The target is a NIPSNAP domain-containing protein from Chloroflexota, possibly a single domain of it: MAILQRRIFYGKVGKGAELIEHVRRMDAIMTDHGVVNSMKVLSDFNSGRTDRTDRIVVEFRYDSLSDMESVETQMLTEPGSQKDFDEFVAGLGELIHHSEVEHWRLHS

The starting binder is a nanobody (VHH) of 116 residues: EVQLVESGGGLVQAGGSLRLSCAASGSLSQFMLVGWYRQAPGKQRVVVASIGRYGHIYYSNSVKGRFTISRDNAKNTVYLQMNSLKPEDTAVYYCWLRDYTFKRYWGQGTQVTVSS

In silico complex, binder last:
């Protein structure tokens, strides 16, 4: 069963553009370590909710839970990629006040 | 805050076995990855093994085939069975967790010493 992972980053006021640029480093790190991914970066647009303008959503699609966990294990445990992700996470702390993660089953 | 308590370290002769345990103060099922690192004297802390929430396992090349990681969700405990121990395995072994927001938590470490 295919999985959609959504990572929701709640940017500090006025940090939305910087946050978009920062989250693209997730894709760069994965690519540098040989992981092909389906990352999409989303920002709120014309929804009538002005309190969400610095919120950035990053989506990953995986063919299964096993595939998702294999990628996560590689990226977050292997020494080279783990170091790069630790640096990414430190930078994230300057840009967000909160984050969430959602996992969705994709039907059909 | 999550607390991690390691146990099972000690002195063992080469070729022997030890089983390390790491008890977590919270449910292991809320963490993305759990695992073990080690730090030998004068060396950097390096990964030994990890196990994901859904059972995906990583071993470093130096321990593959000799060490087995497992978890008991009912006891909120992760284990490292270390067989065929070598003097090169001598290190402080650290339990380690990462949650889904990427936050990382470390244990205090347990000494493993393998004599020739």
């Amino acid at each position: 069963m295919a999985i959609l992972q959504r990572r929701i980053f709640y940017g500090k006021v006025g940090k939305g553009a910087e946050l978009i640029e920062h989250v693209r480093r997730m894709d760069a790190i994965m690519t540098d370590h040989g992981v092909v991914n389906s990352m999409k970066v989303l920002s709120d647009f014309n929804s009538g909710r002005t309190d969400r303008t610095d919120r950035i959503v990053v989506e990953f699609r995986y063919d299964s839970l096993s595939d998702m966990e294999s990628v996560e294990t590689q990226m977050l445990t292997e020494p080279g990629s783990q170091k790069d992700f630790d640096e990414f996470v430190a930078g994230l702390g300057e840009l967000i006040h909160h984050s969430e993660v959602e996992h969705w089953r994709l039907h059909s | 805050e999550v607390q991690l308590v390691e146990s099972g370290g000690g002195l063992v002769q080469a070729g022997g076995s030890l089983r390390l345990s790491c008890a977590a103060s919270g449910s292991l099922s809320q963490f993305m990855l759990v695992g073990w690192y080690r730090q030998a004297p004068g060396k950097q802390r390096v990964v030994v093994a990890s196990i994901g929430r859904y059972g995906h396992i990583y071993y470093s090349n130096s321990v593959k085939g000799r060490f087995t990681i497992s978890r008991d969700n009912a006891k909120n405990t992760v284990y490292l069975q270390m067989n065929s121990l070598k003097p090169e395995d001598t290190a402080v072994y650290y339990c380690w967790l990462r949650d889904y927001t990427f936050k990382r938590y470390w244990g205090q470490g347990t000494q493993v010493t393998v004599s020739s």

The site spans target helices and neighbouring strands. The binder's CDR2 loop gathers around target Glu69, making backbone hydrogen bonds through residues 53 to 56. In CDR1, Met32 and Leu33 rest against target Leu76. CDR3 reaches the strands at target Arg7, Val101 and His103, and forms salt bridges with target Asp86.

Numbering runs sequentially along each chain rather than by an antibody scheme, and residues belong to the binder unless marked as the target's. All structures and outcomes here are computed predictions of the interface, untested by experiment.

## Candidate 1: Gly52Pro and Gly55Ala

Introducing Gly52Pro and Gly55Ala into the starting design is predicted to be very harmful. Gly52 originally grazes target Glu69, while Gly55 hydrogen bonds to it through the backbone. The candidate cannot be placed reliably, so there are no new contacts to read. Glycine allows backbone shapes that other residues resist, and either substitution might distort the loop.

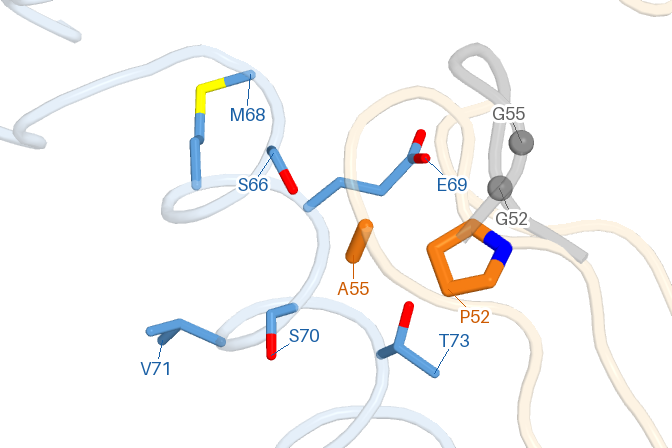
Gly52Pro and Gly55Ala are overlaid on the earlier pose near target Glu69 and Thr73, with old side chains gray, new ones orange and target residues blue. Only one of the repeated predictions is pictured each time, with dashes for its possible hydrogen bonds; the text goes by what most predictions agree on, which may be fewer bonds.

## Candidate 2: Gly55Asn and Phe102Gln

The predicted effect of Gly55Asn with Phe102Gln is strongly negative. Phe102 normally lies against target Arg7, Leu76 and Val89, a largely nonpolar patch that a polar amide may suit poorly. No dependable complex emerges, though this pair alone cannot tell us which substitution is responsible.

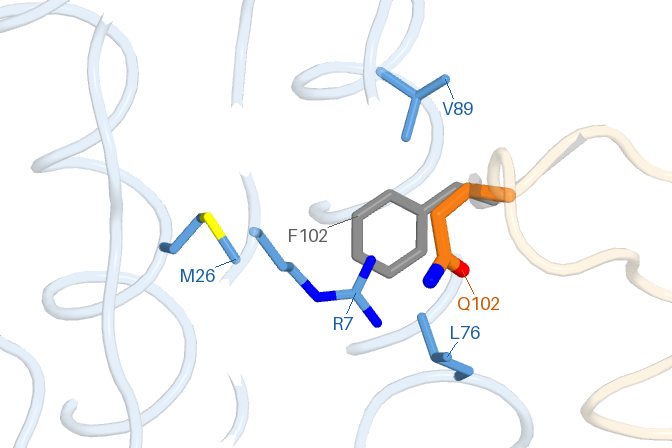
Phe102Gln is superimposed on the earlier pose beside target Arg7, Met26, Leu76 and Val89.

## Candidate 3: Arg98His and Tyr100Gln

Together, Arg98His and Tyr100Gln are predicted to be harmless, but offer no advantage and are not kept. His98 still touches target Leu76 but lacks arginine's salt bridge to target Asp86. Gln100 retains the backbone hydrogen bond to target Arg7 and contact with target Val101, while losing target His103.

Elsewhere, Tyr54 gains target Met68, Ser50 loses its hydrogen bond to target Thr77, and Tyr58 leaves target Thr77 and Glu78. Neither the charge at 98 nor the ring at 100 appears essential.

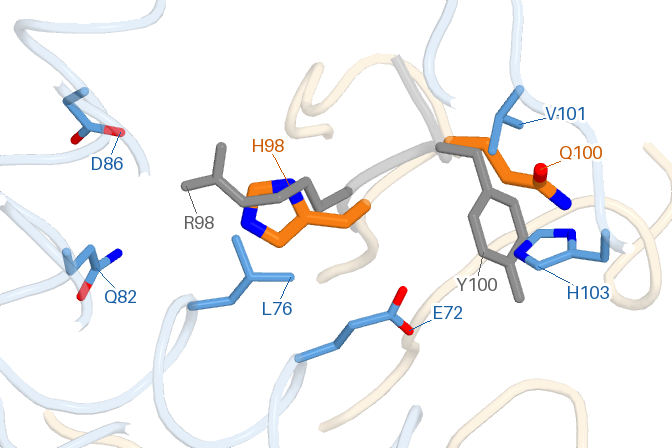
Arg98His and Tyr100Gln appear with target Leu76, Asp86, Val101 and His103.

## Candidate 4: Phe102Gln

On its own, Phe102Gln is predicted to be severely harmful. With the ring that meets target Arg7, Leu76 and Val89 removed, the binder has no convincing placement. This suggests that the patch needs hydrophobic bulk. It is also enough to account for candidate 2, leaving the effect of Gly55Asn unknown.

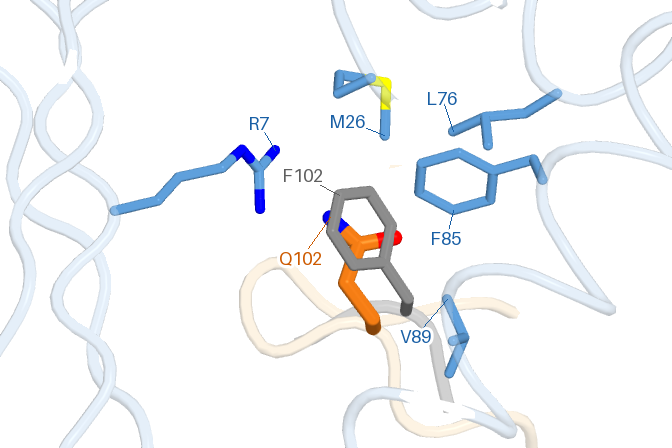
Phe102Gln is shown among target Arg7, Leu76, Phe85 and Val89.

## Candidate 5: Leu33Val and Ser50Glu

For Leu33Val with Ser50Glu, the predicted effect is sharply negative. Leu33 contacts target Thr73 and Leu76, and Ser50 hydrogen bonds to target Thr77, but their replacements yield no trustworthy model. Valine may fall short of the helix, or glutamate may be repelled by its acidic residues.

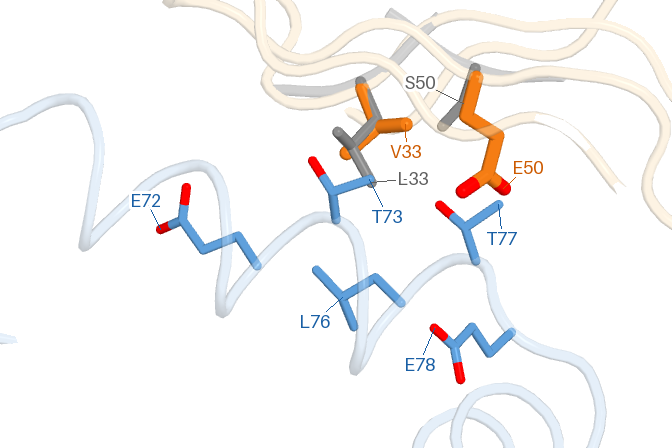
Leu33Val and Ser50Glu are laid onto the earlier pose near target Thr73, Leu76 and Thr77.

## Candidate 6: Gly52Lys and Arg104Asn

Pairing Gly52Lys with Arg104Asn is predicted to be highly harmful. The resulting geometry is uncertain, so we reason from the old contacts. Lysine could crowd the loop beside target Glu69 despite its complementary charge, and neutral asparagine cannot reproduce the salt bridge from Arg104 to target Asp86.

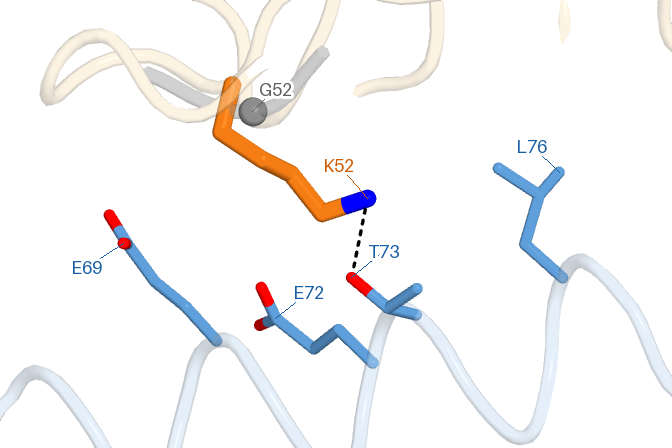
Gly52Lys is drawn with target Glu69, Glu72, Thr73 and Leu76.

## Candidate 7: Tyr54Asn and Tyr58Phe

Tyr54Asn and Tyr58Phe have a large negative predicted effect. Beforehand, Tyr54 leans on target Leu65 and Glu69, and Tyr58 on target Thr77 and Glu78. Afterwards, the binder has no clear position. Asparagine gives up an aromatic surface and phenylalanine only a hydroxyl, but either loss could matter.

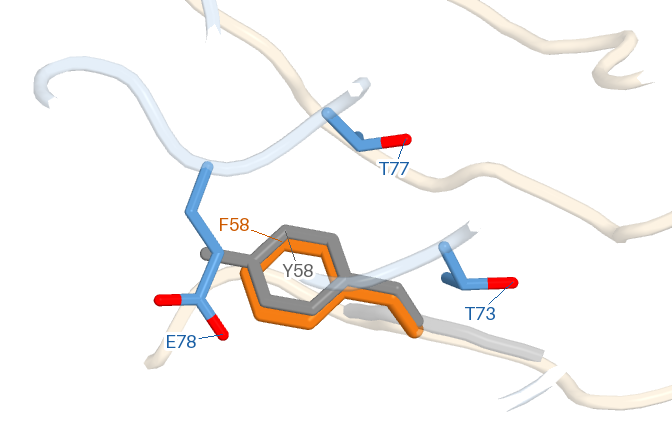
Tyr58Phe is overlaid on the earlier pose beside target Thr73, Thr77 and Glu78.

## Candidate 8: Gly55Pro and Tyr58Phe

Combining Gly55Pro with Tyr58Phe is predicted to be very harmful. Proline has no backbone NH to donate, so it could break the bond from position 55 to target Glu69. No reliable structure is available to check this, and Tyr58Phe, shared with the previous candidate, also remains a suspect.

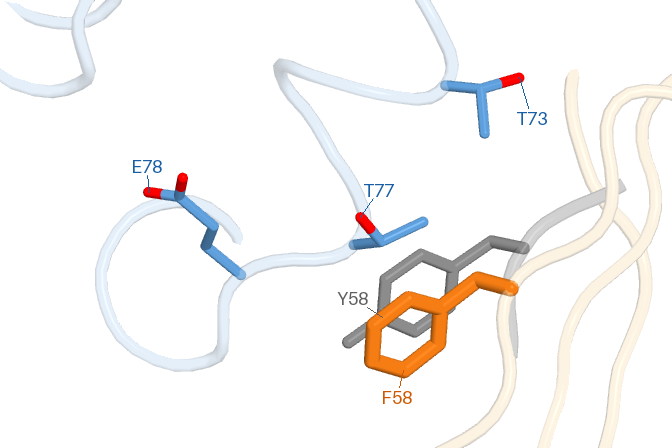
Target Thr73, Thr77 and Glu78 are shown around Tyr58Phe.

## Candidate 9: Gly52Tyr and Tyr54His

With Gly52Tyr and Tyr54His, the predicted effect is strongly negative. Both positions adjoin target Glu69, and the candidate finds no credible fit. Tyrosine may be too bulky at 52, while histidine may cover target Leu65 less well than Tyr54 does.

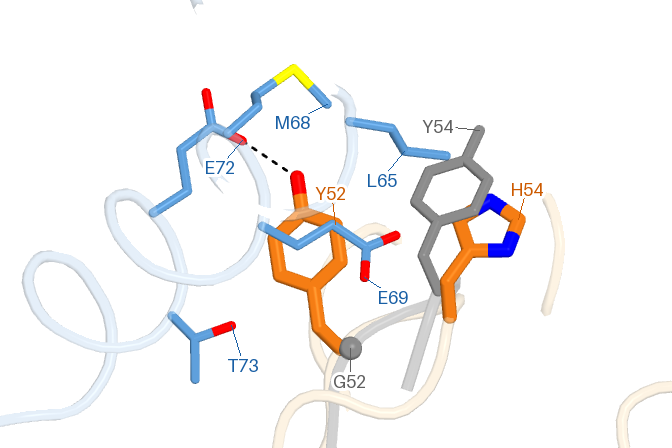
Gly52Tyr and Tyr54His appear beside target Leu65, Met68 and Glu69.

## Candidate 10: Leu33Thr and Tyr100Val

Leu33Thr plus Tyr100Val is predicted to be severely harmful. The original side chains meet target Thr73 and Leu76, and target Val101 and His103, respectively; the new contacts cannot be assigned. Since position 100 accepts glutamine in candidate 3, shortening Leu33 is a plausible cause, although valine at 100 may behave differently.

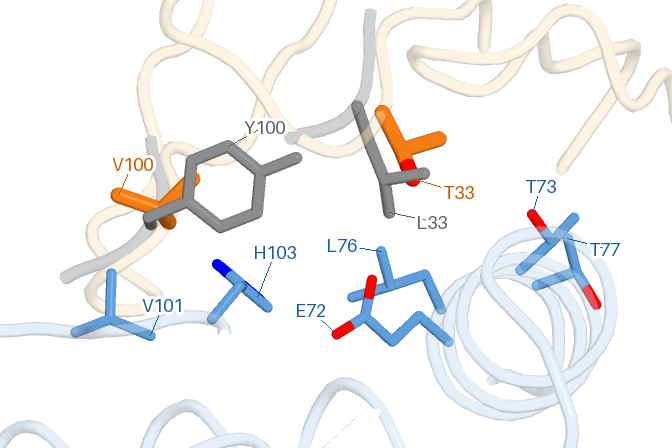
Leu33Thr and Tyr100Val are drawn with target Thr73, Leu76, Val101 and His103.

## Candidate 11: Gly55Val and Tyr100Arg

The predicted effect of Gly55Val and Tyr100Arg is heavily negative, and the complex is poorly defined. Branched valine might strain the turn around target Glu69, or arginine might sit badly near the positive charge of target Arg7. The starting sequence remains the best design so far.

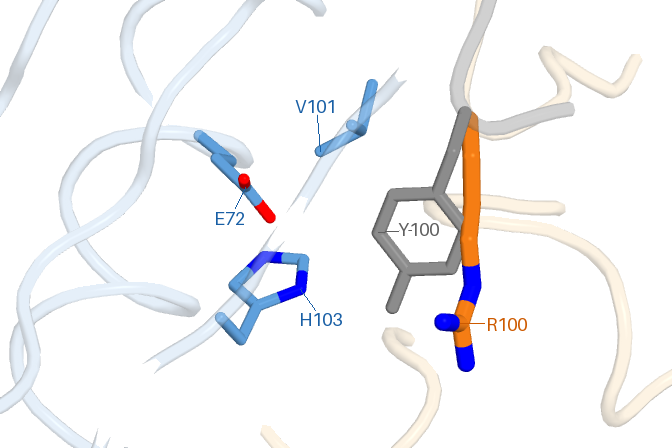
Tyr100Arg is shown with target Glu72, Val101 and His103.

## Candidate 12: Gly52Ala

Gly52Ala alone is predicted to be helpful, giving a new best design so far. Where glycine only brushes target Glu69, alanine packs against it. His56 also gains contact with target Thr73, although Ser50 loses its hydrogen bond to target Thr77.

A methyl group seems to fill a small gap. Limited room would also fit the results with proline, lysine and tyrosine here, though each comes with a second substitution.

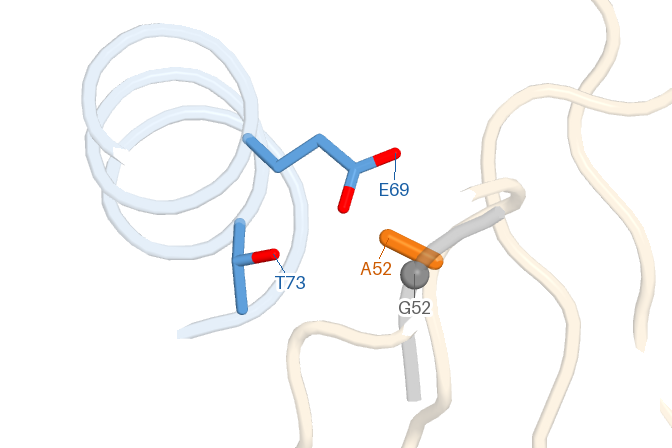
Gly52Ala is seen next to target Glu69 and Thr73.

## Candidate 13: Asp99Thr and Thr101Val

Added to the Ala52 design, Asp99Thr and Thr101Val have a neutral predicted effect and are not adopted. Position 99 makes no lasting target contact in either form. Thr101 skims target Ser99, whereas Val101 rests on target Glu100, so an added contact need not improve a design.

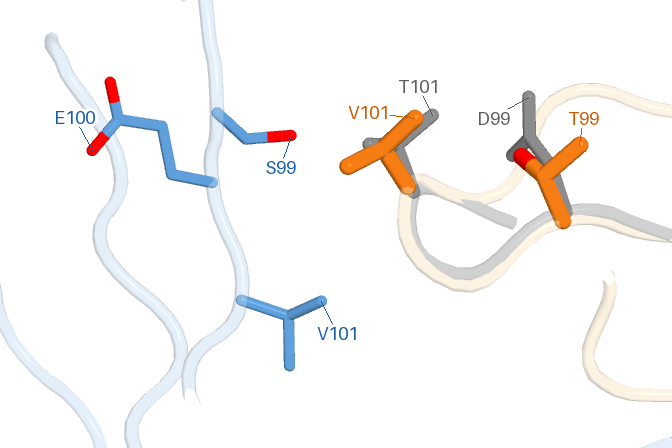
Asp99Thr and Thr101Val appear with target Ser99, Glu100 and Val101.

## Candidate 14: Arg53Lys and His56Tyr

Arg53Lys with His56Tyr is predicted to be harmless, leaving the best design so far unchanged. Both positions keep their backbone hydrogen bonds to target Glu69, and Tyr56 touches target Glu69, Ser70 and Thr73 just as histidine does. Bonding through the backbone probably explains this tolerance of similar side chains.

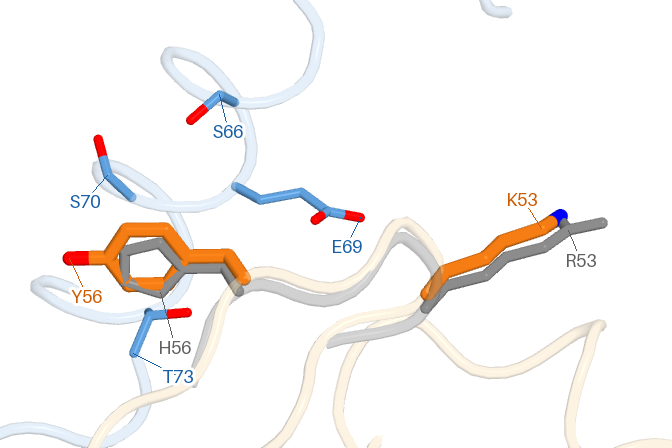
Arg53Lys and His56Tyr are drawn near target Glu69, Ser70 and Thr73.

## Candidate 15: Ser50Asn and Phe102Val

Ser50Asn and Phe102Val together are predicted to be very harmful, with no dependable placement of the binder. Ser50 now lies only lightly against target Thr73 and Thr77, and asparagine might crowd that space. Valine is hydrophobic but may be too short to span target Arg7, Leu76 and Val89 as Phe102 does.

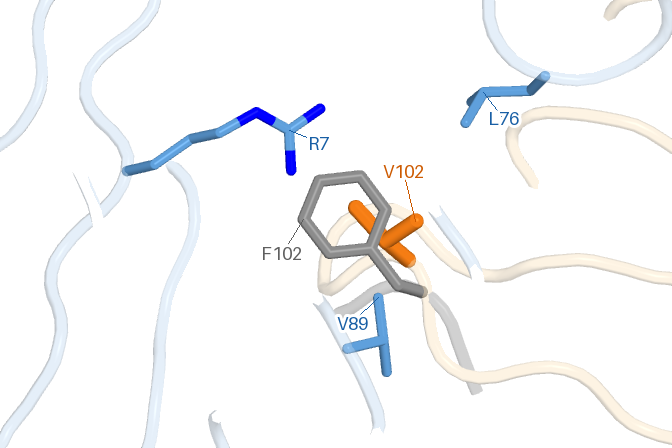
Phe102Val is shown beside target Arg7, Leu76 and Val89.

## Candidate 16: Asp99Thr and Phe102Trp

For Asp99Thr with Phe102Trp, the predicted effect is positive, and both join Ala52 in the best design so far. Trp102 keeps phenylalanine's contacts and adds target Phe9, Met26, Phe85, Phe88 and Leu92. Its larger ring system appears to fill a hydrophobic pocket between helices and strand. Thr99 still has no persistent contact, which makes tryptophan the likelier contributor, but neither substitution is tested alone.

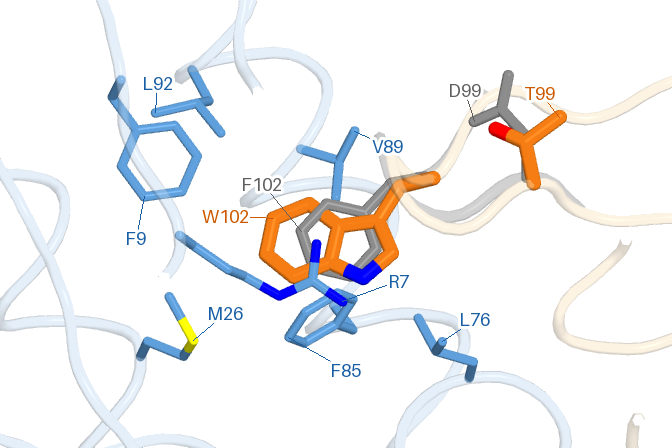
Phe102Trp and Asp99Thr are drawn with target Arg7, Phe9, Met26, Phe85, Val89 and Leu92.

## Candidate 17: Tyr58His and Arg98Ile

Tyr58His and Arg98Ile are predicted to be helpful as a pair, and both are carried forward. His58 keeps the contact that Tyr58 by now makes with target Thr73, but releases target Thr77 and Glu78. Ile98 gives up the salt bridge to target Asp86 and stays against target Leu76, a natural partner for a nonpolar side chain.

Meanwhile, Arg104 gains a hydrogen bond to the backbone of target Leu76 and contact with target Gln82, while Trp102 loses target Met26 and Leu76. The gains at Arg104 may contribute, but these mixed changes do not clearly explain the result.

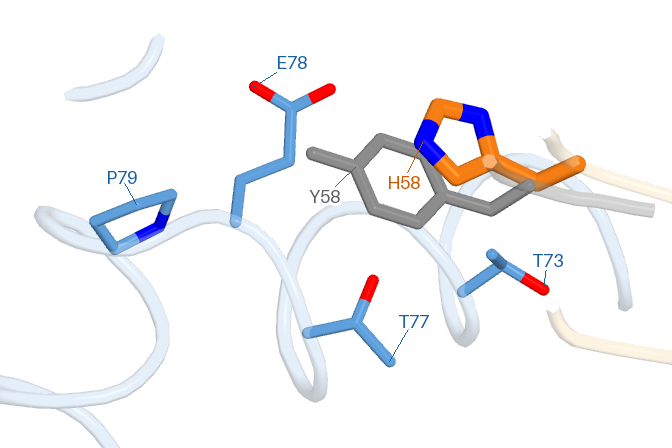
Tyr58His appears near target Thr73, Thr77, Glu78 and Pro79.

## Candidate 18: Tyr100Arg and Trp102Met

The predicted effect of Tyr100Arg with Trp102Met is negative, so neither is kept. Arg100 preserves the backbone bond to target Arg7 and contact with target Val101, but loses target His103. Met102 reaches target Arg7, Phe9 and Val89 while giving up target Phe85, Phe88 and Leu92. Its slimmer chain probably fills the pocket less fully, and a new hydrogen bond from Tyr37 to the backbone of target Thr77 apparently does not offset the pair's losses.

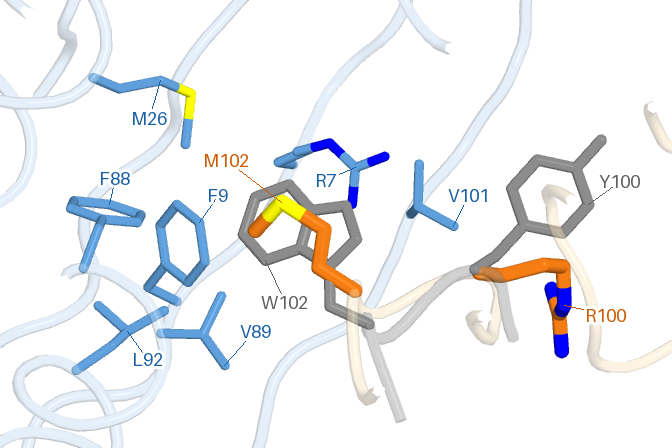
Tyr100Arg and Trp102Met are shown with target Arg7, Phe9, Phe88, Val89, Leu92 and Val101.

## The resulting design

Candidate 17 is the best overall, with a predicted interface far better than the starting one. It carries Gly52Ala, Tyr58His, Arg98Ile, Asp99Thr and Phe102Trp.

Its sequence is: EVQLVESGGGLVQAGGSLRLSCAASGSLSQFMLVGWYRQAPGKQRVVVASIARYGHIHYSNSVKGRFTISRDNAKNTVYLQMNSLKPEDTAVYYCWLITYTWKRYWGQGTQVTVSS

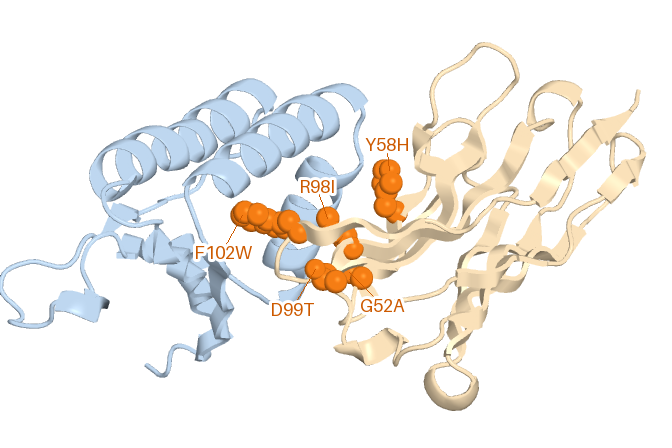
The whole final complex shows the target in pale blue and the binder in pale orange, with substituted side chains as orange spheres.

## What this target wants

The predictions favor a large aromatic residue at binder position 102, with tryptophan the best of those tried in the target's hydrophobic pocket. They also favor a CDR2 backbone that hydrogen bonds to target Glu69, with a small alanine at 52. Tyr54 and Gly55 are worth preserving there, as are Leu33 against target Leu76 and Arg104 opposite target Asp86, although that evidence comes from paired substitutions.

Positions 53, 56, 99 and 101 appear more permissive, and 100 can hold tyrosine or glutamine. His58 and nonpolar Ile98 are favored together, even at the cost of a salt bridge. The predictions argue against small or polar side chains at 102 and, less certainly, against bulk or proline at 52, larger residues at 50, shorter ones at 33 and replacing Gly55.